# Fitting an antibody to a mixed polar and hydrophobic face of YbeY

How does a binder cover hydrophobic patches when charged side chains and exposed backbone lie right beside them? Burying a nonpolar surface pays, but stripping water from a polar group costs energy unless that group finds a new partner. This was the problem that the endoribonuclease YbeY posed for an antibody Fv.

The target sequence: MEITVNNVQQKVELSFDYEELIKKCVEEVCRREKVPDNCKVGITLMDDEGIRLLNRDFRGIDDPTDVLSFSAMERVEEEPEIFYQNDDEGPLVLGDIVISVETAARQAEEYGHTMERELSFLVVHGMLHLLGYDHEDEISEQKMFSLQRDILNHLGILR

The starting antibody: VH: QITLKESGPTLVKPTQTLTLTCTFSGFSASTSPFVISWIRQPPGKALEWLASIWYNGYELNNPSLKSRLTVTKDTSKNQVVLTMTNMDPVDTATYYCARTGGFGFFGFAFDVWGQGTLVTVSS VL: DIQMTQSPSSLSTSVGDRVTITCRASQGISNNLAWYQQKPGKAPKLLIYAASSLQSGVASRFSGSGSGTDFTFTISSLQPEDVATYFCQQNKNASLTFGQGTKLEIK

Structure prediction before any mutation:
């Protein structure tokens, strides 16, 4: 699994090893969801302005948000596995996740937990969206939220 | 075919303002995220990043040069413009524009470069 | 600023030899590293991104490895057309810095 983390914002100082944290989260989601090892995903950390412009352009919502997912794999099949294009051209692209660290910081304070916990939650959430999970109804929301909690608990990233 | 080309003056006097234009083709400014960056290389020295601008106008600037730099875009013309004020002989360099496509997969790895334009700052 | 130190500054070796160039970051940059080839009078060409990922259209004799602060670029079997300057670039924390380069020549 090739995981690229890009911090392209200068608003919030992250005083911990956020790249190691993000990679652990992505790896655990991929392990549970049986994502093959020859894949790649990008995680980009932006400020509110950066994610607002993306949210406006791709979702039609001119407001910041905490996380956006851009799937290269549009299929959410009945099968749990992600289908891969081989091969000689390099790793199969899953997509990109964009997180506002400004929004994450505000949410961490509002929810009463660490920035590490909040960032981990948003990464896991974005990864599940890339893999085709949604929360459009109560059942799918409960399933997705339960999986997110289980992953964070397994990693020892608790409240 | 994706191409970038720098255009502008090749000789500038000290204290003058440099304006360079990067014209790009082979990809649409309106259909996917991409980043155009300005990077310079003084003769015989390492490359130095100046500024980056996203397709949607989001910007990052080298903090050491921020007060001298303006980067703007005209996506309808497929152009990005660098303005750098108060030029000095130390700013003599080959100036490149370069692109990365998307977020994350390439990071800030520049997959397409212009040919570069040498700008000499001399009395 | 994260400073990038390359070693060696120049290298002369024979066609068919294995070439190794190293790059060291002044602080941890995870895998936020790219390698470029630059021939005289030409723009840089991206070879490797994300420390180890081969750019599309780049020959498989080029490879990269490493994470954190220590990175290695390898040409498995040097070819005549590989004569160039090679340099690394990091992009952690919205800061981009380049190594000074390694000039590669053939004996």
């Amino acid at each position: 699994m090739e995981i690229t983390v890009n911090n392209v914002q200068q608003k919030v100082e992250l005083s911990f090893d956020y790249e190691e944290l993000i990679k652990k989260c992505v790896e655990e989601v991929c392990r549970r969801e049986k994502v093959p090892d020859n894949c790649k995903v990008g995680i980009t950390l932006m400020d509110d302005e950066g994610i607002r412009l993306l949210n406006r352009d791709f979702r039609g919502i001119d407001d910041p948000t905490d996380v956006l997912s851009f799937s290269a794999m549009e299929r959410v099949e009945e099968e749990p596995e992600i289908f891969y294009q081989n091969d000689d051209e390099g790793p199969l692209v899953l997509g990109d996740i964009v997180i506002s660290v400004e929004t994450a910081a505000r949410q961490a304070e509002e929810y009463g937990h660490t920035m590490e916990r909040e960032l981990s939650f948003l990464v896991v959430h974005g990864m599940l969206h890339l893999l085709g999970y949604d929360h459009e109804d109560e059942i799918s929301e409960q399933k997705m939220f339960s999986l997110q909690r289980d992953i964070l608990n397994h990693l020892g990233i608790l409240r | 075919q994706i191409t970038l080309k720098e255009s502008g003056p090749t000789l500038v006097k000290p204290t003058q303002t440099l304006t360079l234009t990067c014209t790009f083709s082979g990809f649409s400014a309106s259909t996917s995220p991409f980043v155009i960056s300005w990077i310079r290389q003084p003769p015989g020295k390492a490359l130095e990043w100046l500024a980056s601008i996203w397709y949607n106008g989001y910007e990052l600037n080298n903090p050491s040069l921020k007060s001298r730099l303006t980067v703007t875009k005209d996506t309808s013309k497929n152009q990005v413009v660098l303005t750098m004020t108060n030029m000095d002989p130390v700013d003599t360099a080959t100036y490149y524009c370069a692109r990365t496509g998307g977020f994350g997969f390439f990071g800030f790895a520049f997959d397409v470069w212009g040919q570069g334009t040498l700008v000499t700052v001399s009395s | 600023d994260i400073q990038m130190t390359q070693s060696p500054s120049s290298l002369s070796t024979s066609v068919g030899d294995r070439v190794t160039i190293t790059c060291r970051a002044s602080q941890g940059i995870s895998n936020n590293l790219a390698w470029y080839q630059q021939k005289p009078g030409k723009a840089p060409k991206l070879l490797i991104y994300a420390a180890s990922s081969l750019q599309s259209g780049v020959a498989s004799r080029f490879s990269g490895s490493g994470s954190g602060t220590d990175f290695t670029f390898t040409i498995s079997s040097l070819q005549p057309e590989d004569v160039a300057t090679y340099f690394c670039q990091q992009n952690k924390n919205a800061s981009l810095t380049f190594g000074q380069g390694t000039k590669l020549e053939i004996k």

All structures and binding effects described here were computed, and none was measured. Antibody residues carry HC for the heavy chain or LC for the light chain, numbered sequentially along each. Residues without a prefix belong to YbeY.

In the starting model, the heavy chain reached from V8 across M46 to the helix bearing L54, while the light chain hydrogen-bonded along the target's first strand. A script chose the substitutions, applying each step to the best design so far, which we will call the working design.

## 1. HC F105L

HC F105L was predicted to strengthen binding, and it entered the working design. In CDR-H3, the phenylalanine had rested against K40, V93 and D96. Leucine kept K40 and V93 and exchanged D96 for V41. A branched aliphatic group may have fitted this surface better than a flat ring.

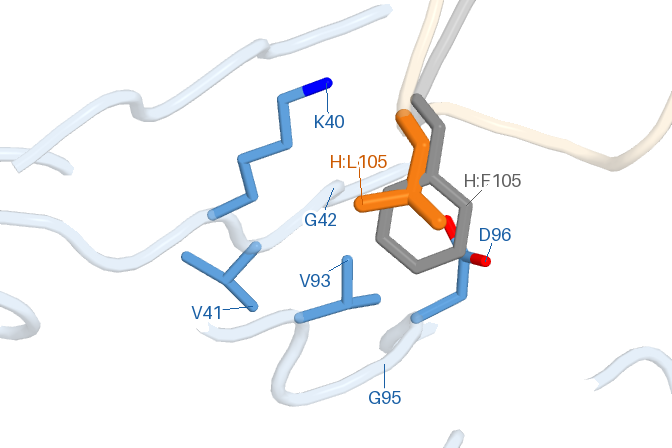
HC F105L beside K40, V41, V93 and D96, with the old side chain gray, the new one orange and the target blue. Dashes in these pictures mark polar contacts in a single prediction; some don't hold up in repeat predictions, and the text doesn't count them.

## 2. HC N56E + HC L105V + LC S53N

Predicted affinity held about level with HC N56E + HC L105V + LC S53N, so none was kept. The glutamate touched more of the helix, and the valine added a backbone hydrogen bond to D96. However, the new carboxylate sat near the like charge of D57, and HC Y55 lost its hold on L54 and D57. Gains and losses may have cancelled.

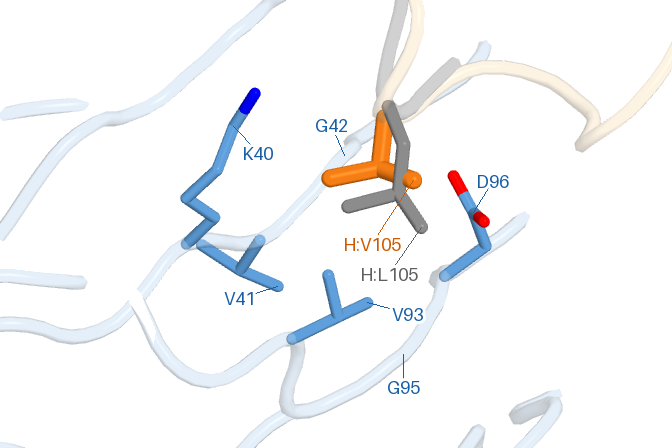
HC L105V among K40, V41, G42, V93 and D96.

## 3. LC A94L

With LC A94L, the antibody was predicted to bind worse, and alanine stayed. That CDR-L3 alanine had nestled against V8, Q9 and Q10 while pairing its backbone with N7. Leucine lost the pairing and Q9, and heavy-chain contacts to N6 and V8 also disappeared. The larger side chain probably pushed the surfaces out of register.

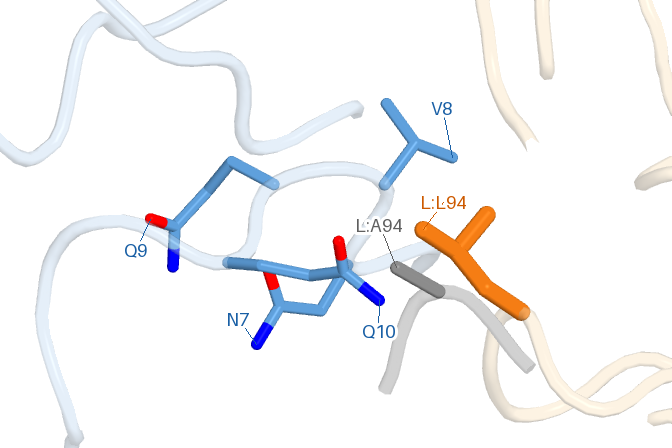
LC A94L alongside N7, V8, Q9 and Q10.

## 4. LC S53N

LC S53N alone left predicted binding essentially unchanged and was not adopted. Serine and asparagine both hydrogen-bonded to E2, so the amide apparently just took over the hydroxyl's job.

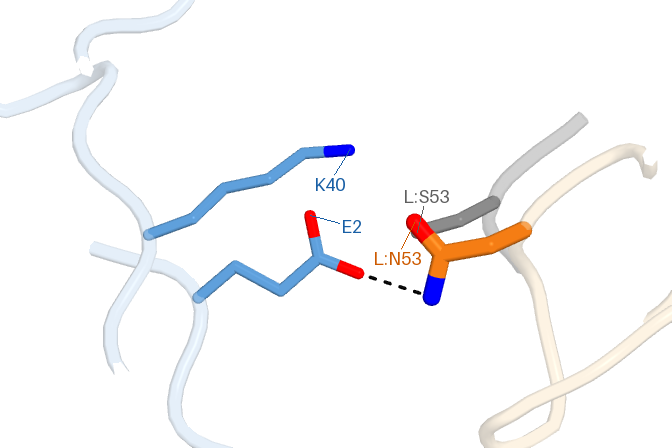
LC S53N near E2 and K40.

## 5. HC G104Y + HC G107T + LC N31W

Predicted affinity decreased with HC G104Y + HC G107T + LC N31W, and the set was dropped. The tyrosine reached V93 but gave up the glycine's backbone bonds to N6 and D96, while the threonine found no lasting partner. Tryptophan lay against E2, T4 and K40, losing the asparagine's bond to the I3 backbone. The antibody also shifted on the target, suggesting that the added bulk disrupted a close polar fit.

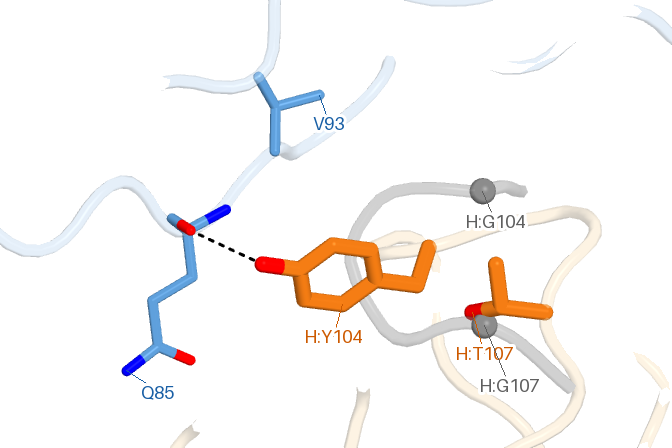
HC G104Y + HC G107T near Q85 and V93, with the previous antibody superimposed on the new pose.

## 6. HC G101P + HC F103I + LC S95T

The combination HC G101P + HC F103I + LC S95T was predicted to bind better, and all three were carried forward. Isoleucine retained the phenylalanine's contacts with F70 and D96 but let go of L54 and V98. The proline made no persistent contact, and the threonine only grazed Q10. The contacts did not explain the gain. Proline may have stiffened CDR-H3, but no substitution was tested separately.

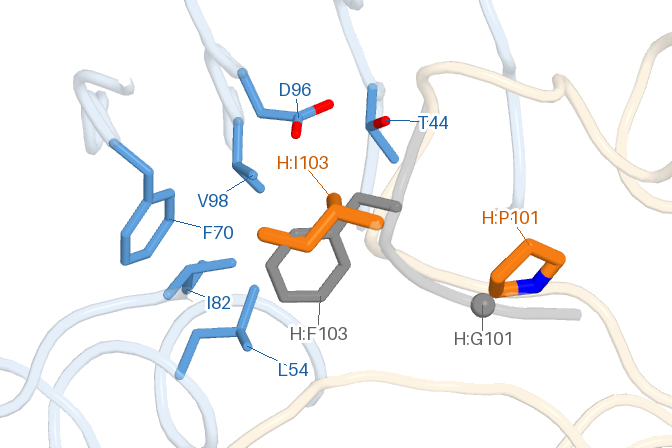
HC F103I + HC G101P with L54, F70, D96 and V98.

## 7. HC P33R + HC L60G + LC S53N

HC P33R + HC L60G + LC S53N was predicted to weaken binding greatly and was discarded. Arginine touched P80 in place of the proline's F58 and I82, glycine abandoned V8, and asparagine lacked the bond to E2. CDR-H3 also lost contacts with D96. Since LC S53N had been neutral alone, suspicion fell on the heavy-chain pair and the hydrophobic contacts they surrendered.

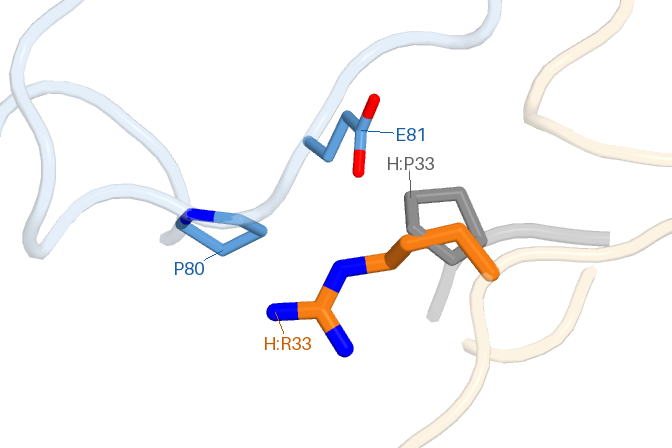
HC P33R near P80 and E81, with the previous antibody overlaid on the new pose.

## 8. HC G104N + HC L105Y + LC Y49D

After HC G104N + HC L105Y + LC Y49D, predicted affinity decreased sharply, so the working design stood. Asparagine bonded to T44, but the backbone bond to D96 was gone. The new tyrosine kept Y84 and V93 while losing T4, K40 and V41. In the light chain, a hydrogen bond to K40 gave way to a carboxylate near E2, a likely source of repulsion.

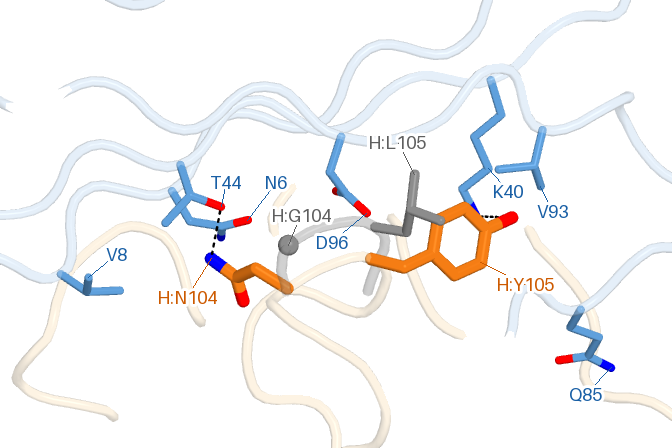
HC L105Y + HC G104N amid N6, K40, T44, V93 and D96.

## 9. HC Y55I + LC K92L + LC A94F

The antibody carrying HC Y55I + LC K92L + LC A94F was predicted to bind far worse and was set aside. Isoleucine lost the tyrosine's contact with L54 and hydrogen bond to D57. Leucine could not reproduce the lysine's salt bridge to E19, and phenylalanine kept only V8 among the alanine's partners. Each substitution traded a polar interaction for hydrocarbon, though their separate costs remained unknown.

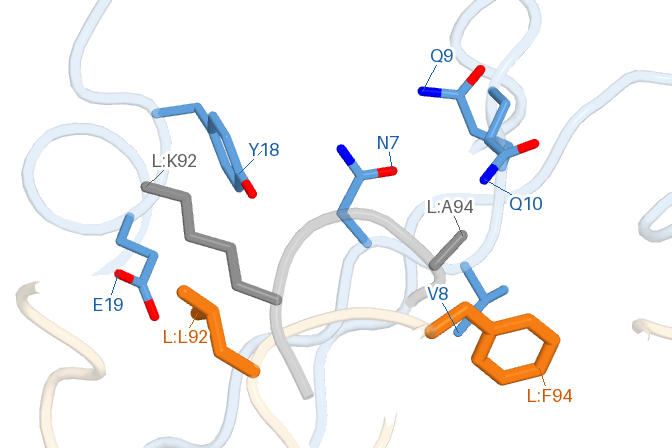
LC A94F + LC K92L beside N7, V8, Q10, Y18 and E19.

## 10. HC Y55D + HC L60Y + LC I29R

HC Y55D + HC L60Y + LC I29R brought a large decrease in predicted affinity and went no further. Aspartate lost L54 and D57, plausibly because a short acid suited neither a hydrophobic neighbour nor another acid. The new tyrosine bonded to the V8 backbone, but HC Y58 lost its own bond there as the antibody moved. The arginine had no stable target partner.

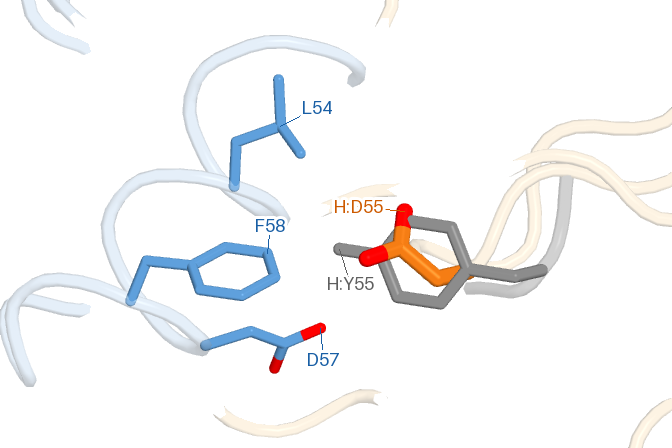
HC Y55D with L54, D57 and F58.

## 11. LC S53N

Tried on the updated working design, LC S53N made no appreciable difference to predicted affinity, and serine remained. This time asparagine only brushed E2 and K40. The missing hydrogen bond to E2 therefore seemed to be worth little.

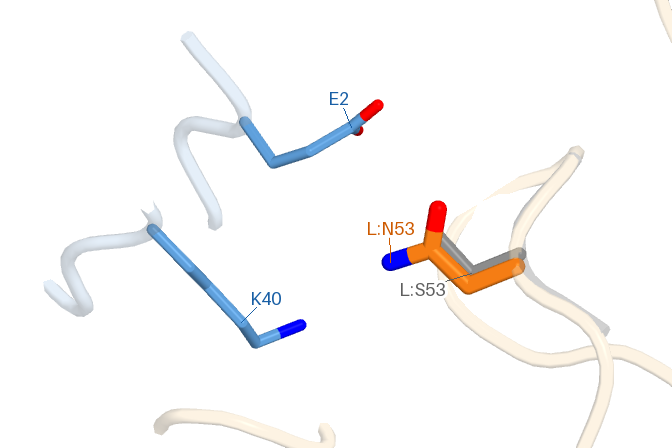
LC S53N beside E2 and K40.

## 12. HC L105F + LC S53N + LC K92Y

Together, HC L105F + LC S53N + LC K92Y were predicted to weaken binding and were rejected. Phenylalanine made a backbone bond to N6 but lost the leucine's seat against K40, V41, Y84 and V93. Tyrosine stayed against Y18 and E19 without the salt bridge, while asparagine bonded to E2. The result agreed with step 1, although removing the lysine may also have mattered.

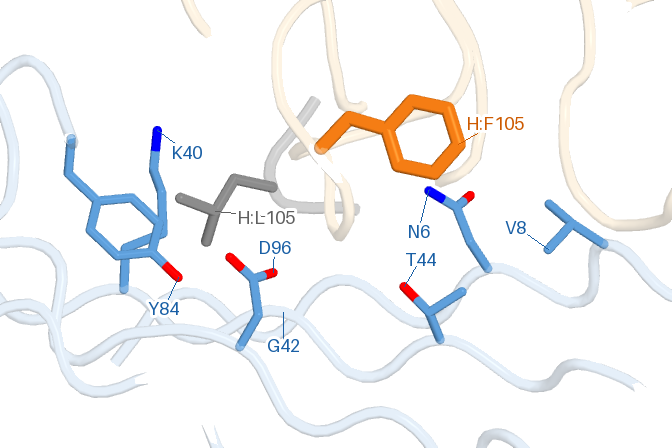
HC L105F with N6, K40, Y84 and D96.

## 13. HC P33I + HC F108Y + LC N93D

With HC P33I + HC F108Y + LC N93D, predicted affinity decreased, and nothing was retained. Isoleucine preserved F58 and I82, adding P80 and a backbone bond with E81. Tyrosine covered V8 as phenylalanine had. Aspartate, however, lost the hydrogen bonds to N7 and Y18. Replacing a neutral amide with a charged acceptor may have outweighed the gains.

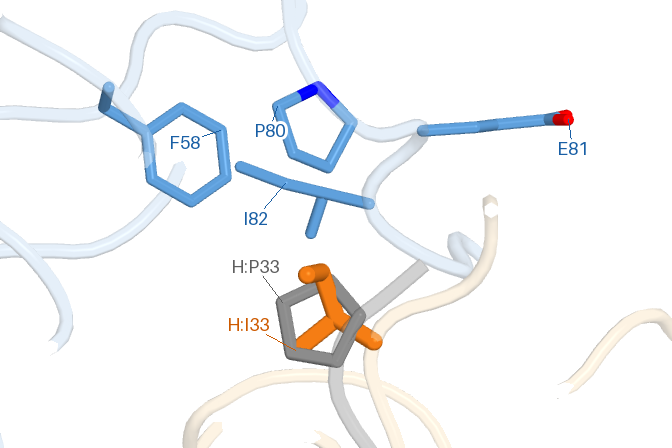
HC P33I among F58, P80, E81 and I82.

## 14. LC A94P

LC A94P was predicted to bind about equally well and was not taken up. Proline, which has no backbone NH, lost the pairing with N7 and the contact with Q9 but stayed against V8 and Q10. This refined the lesson of step 3: the pairing itself appeared dispensable, making leucine's bulk the likelier problem.

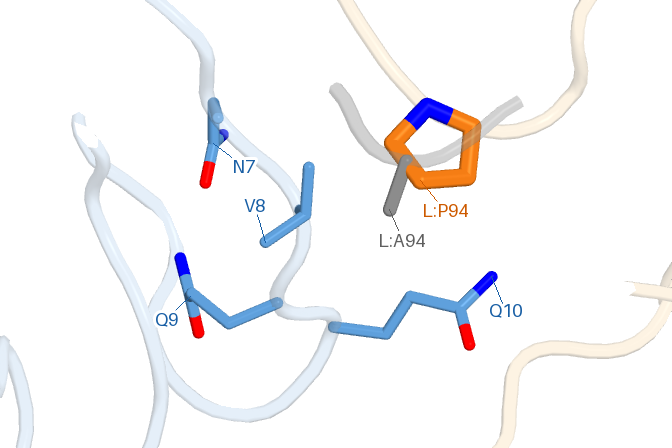
LC A94P next to N7, V8, Q9 and Q10.

## 15. HC G57H + LC I29V + LC A94S

HC G57H + LC I29V + LC A94S was predicted to weaken binding, leaving the working design in place. Serine preserved the N7 pairing and bonded to the Q9 backbone. Valine skimmed E19 as isoleucine had, and histidine lost only a faint contact with L53. These contacts offered no clear cause.

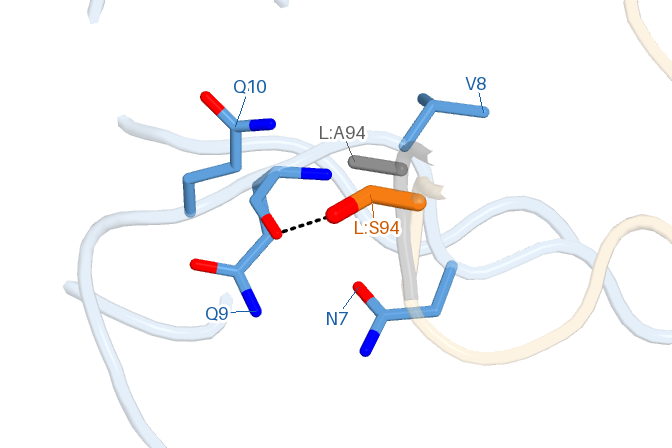
LC A94S with N7, V8, Q9 and Q10.

## 16. HC T100S + LC N31S + LC K92S

For HC T100S + LC N31S + LC K92S, predicted affinity decreased steeply, and the set was abandoned. LC S31 lacked the bond to the I3 backbone. LC S92 hydrogen-bonded to N7 and E19 but gave up the salt bridge and Y18. The shorter side chains probably lacked reach, although HC T100S, with no regular target contact, could have acted through loop shape.

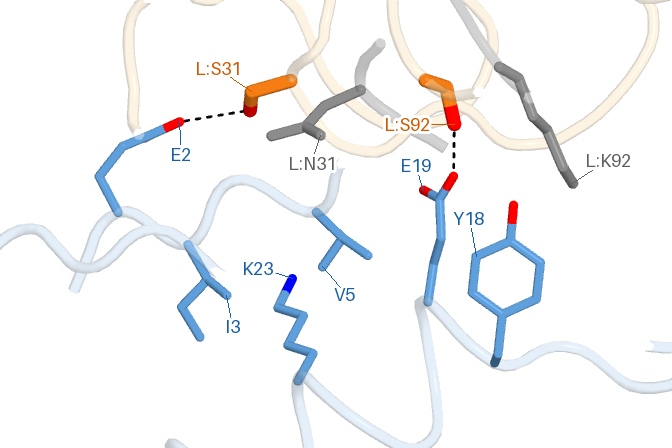
LC K92S + LC N31S near E2, I3, Y18 and E19.

## The resulting design

The best design overall came from step 6 and carried HC G101P + HC F103I + HC F105L + LC S95T. It was predicted to bind far better than the starting antibody, with a confidently modelled interface.

Its sequence: VH: QITLKESGPTLVKPTQTLTLTCTFSGFSASTSPFVISWIRQPPGKALEWLASIWYNGYELNNPSLKSRLTVTKDTSKNQVVLTMTNMDPVDTATYYCARTPGIGLFGFAFDVWGQGTLVTVSS VL: DIQMTQSPSSLSTSVGDRVTITCRASQGISNNLAWYQQKPGKAPKLLIYAASSLQSGVASRFSGSGSGTDFTFTISSLQPEDVATYFCQQNKNATLTFGQGTKLEIK

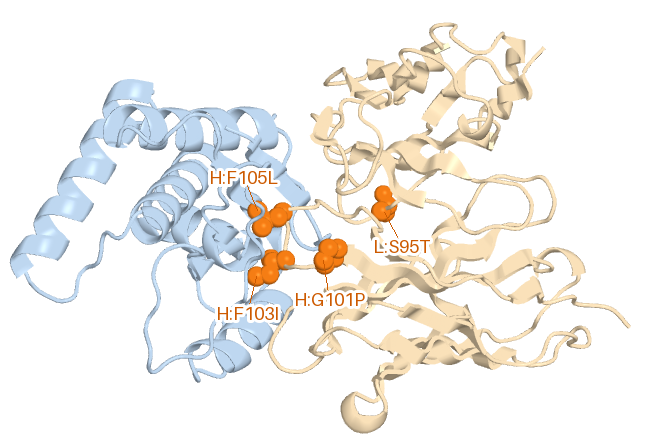
The whole final complex, with YbeY pale blue, the antibody pale orange and side chains that differ from the start as orange spheres.

## What this target asked of a binder

In CDR-H3, the predictions favored aliphatic side chains around a glycine: HC L105 against K40, V41, Y84 and V93, and HC I103 against F70, with HC G104 offering its backbone to D96. Only the leucine's benefit was isolated. The favored design also covered F58 and I82 with HC P33, and V8 with HC L60 and HC F108.

Around these patches, the predictions favored matched polar partners: tyrosines HC Y55 and HC Y58 for D57 and D47, positive LC K92 for E19, and amides LC N31 for the I3 backbone and LC N93 for N7 and Y18. Support for these came from modelled contacts and grouped substitutions. LC position 94 suited a compact alanine or proline, while LC position 53 accepted serine or asparagine.

The predictions argued against bulk at LC A94 or the CDR-H3 glycines facing the target, against acids near E2 or D57, and against giving up matched polar side chains for more hydrophobic surface.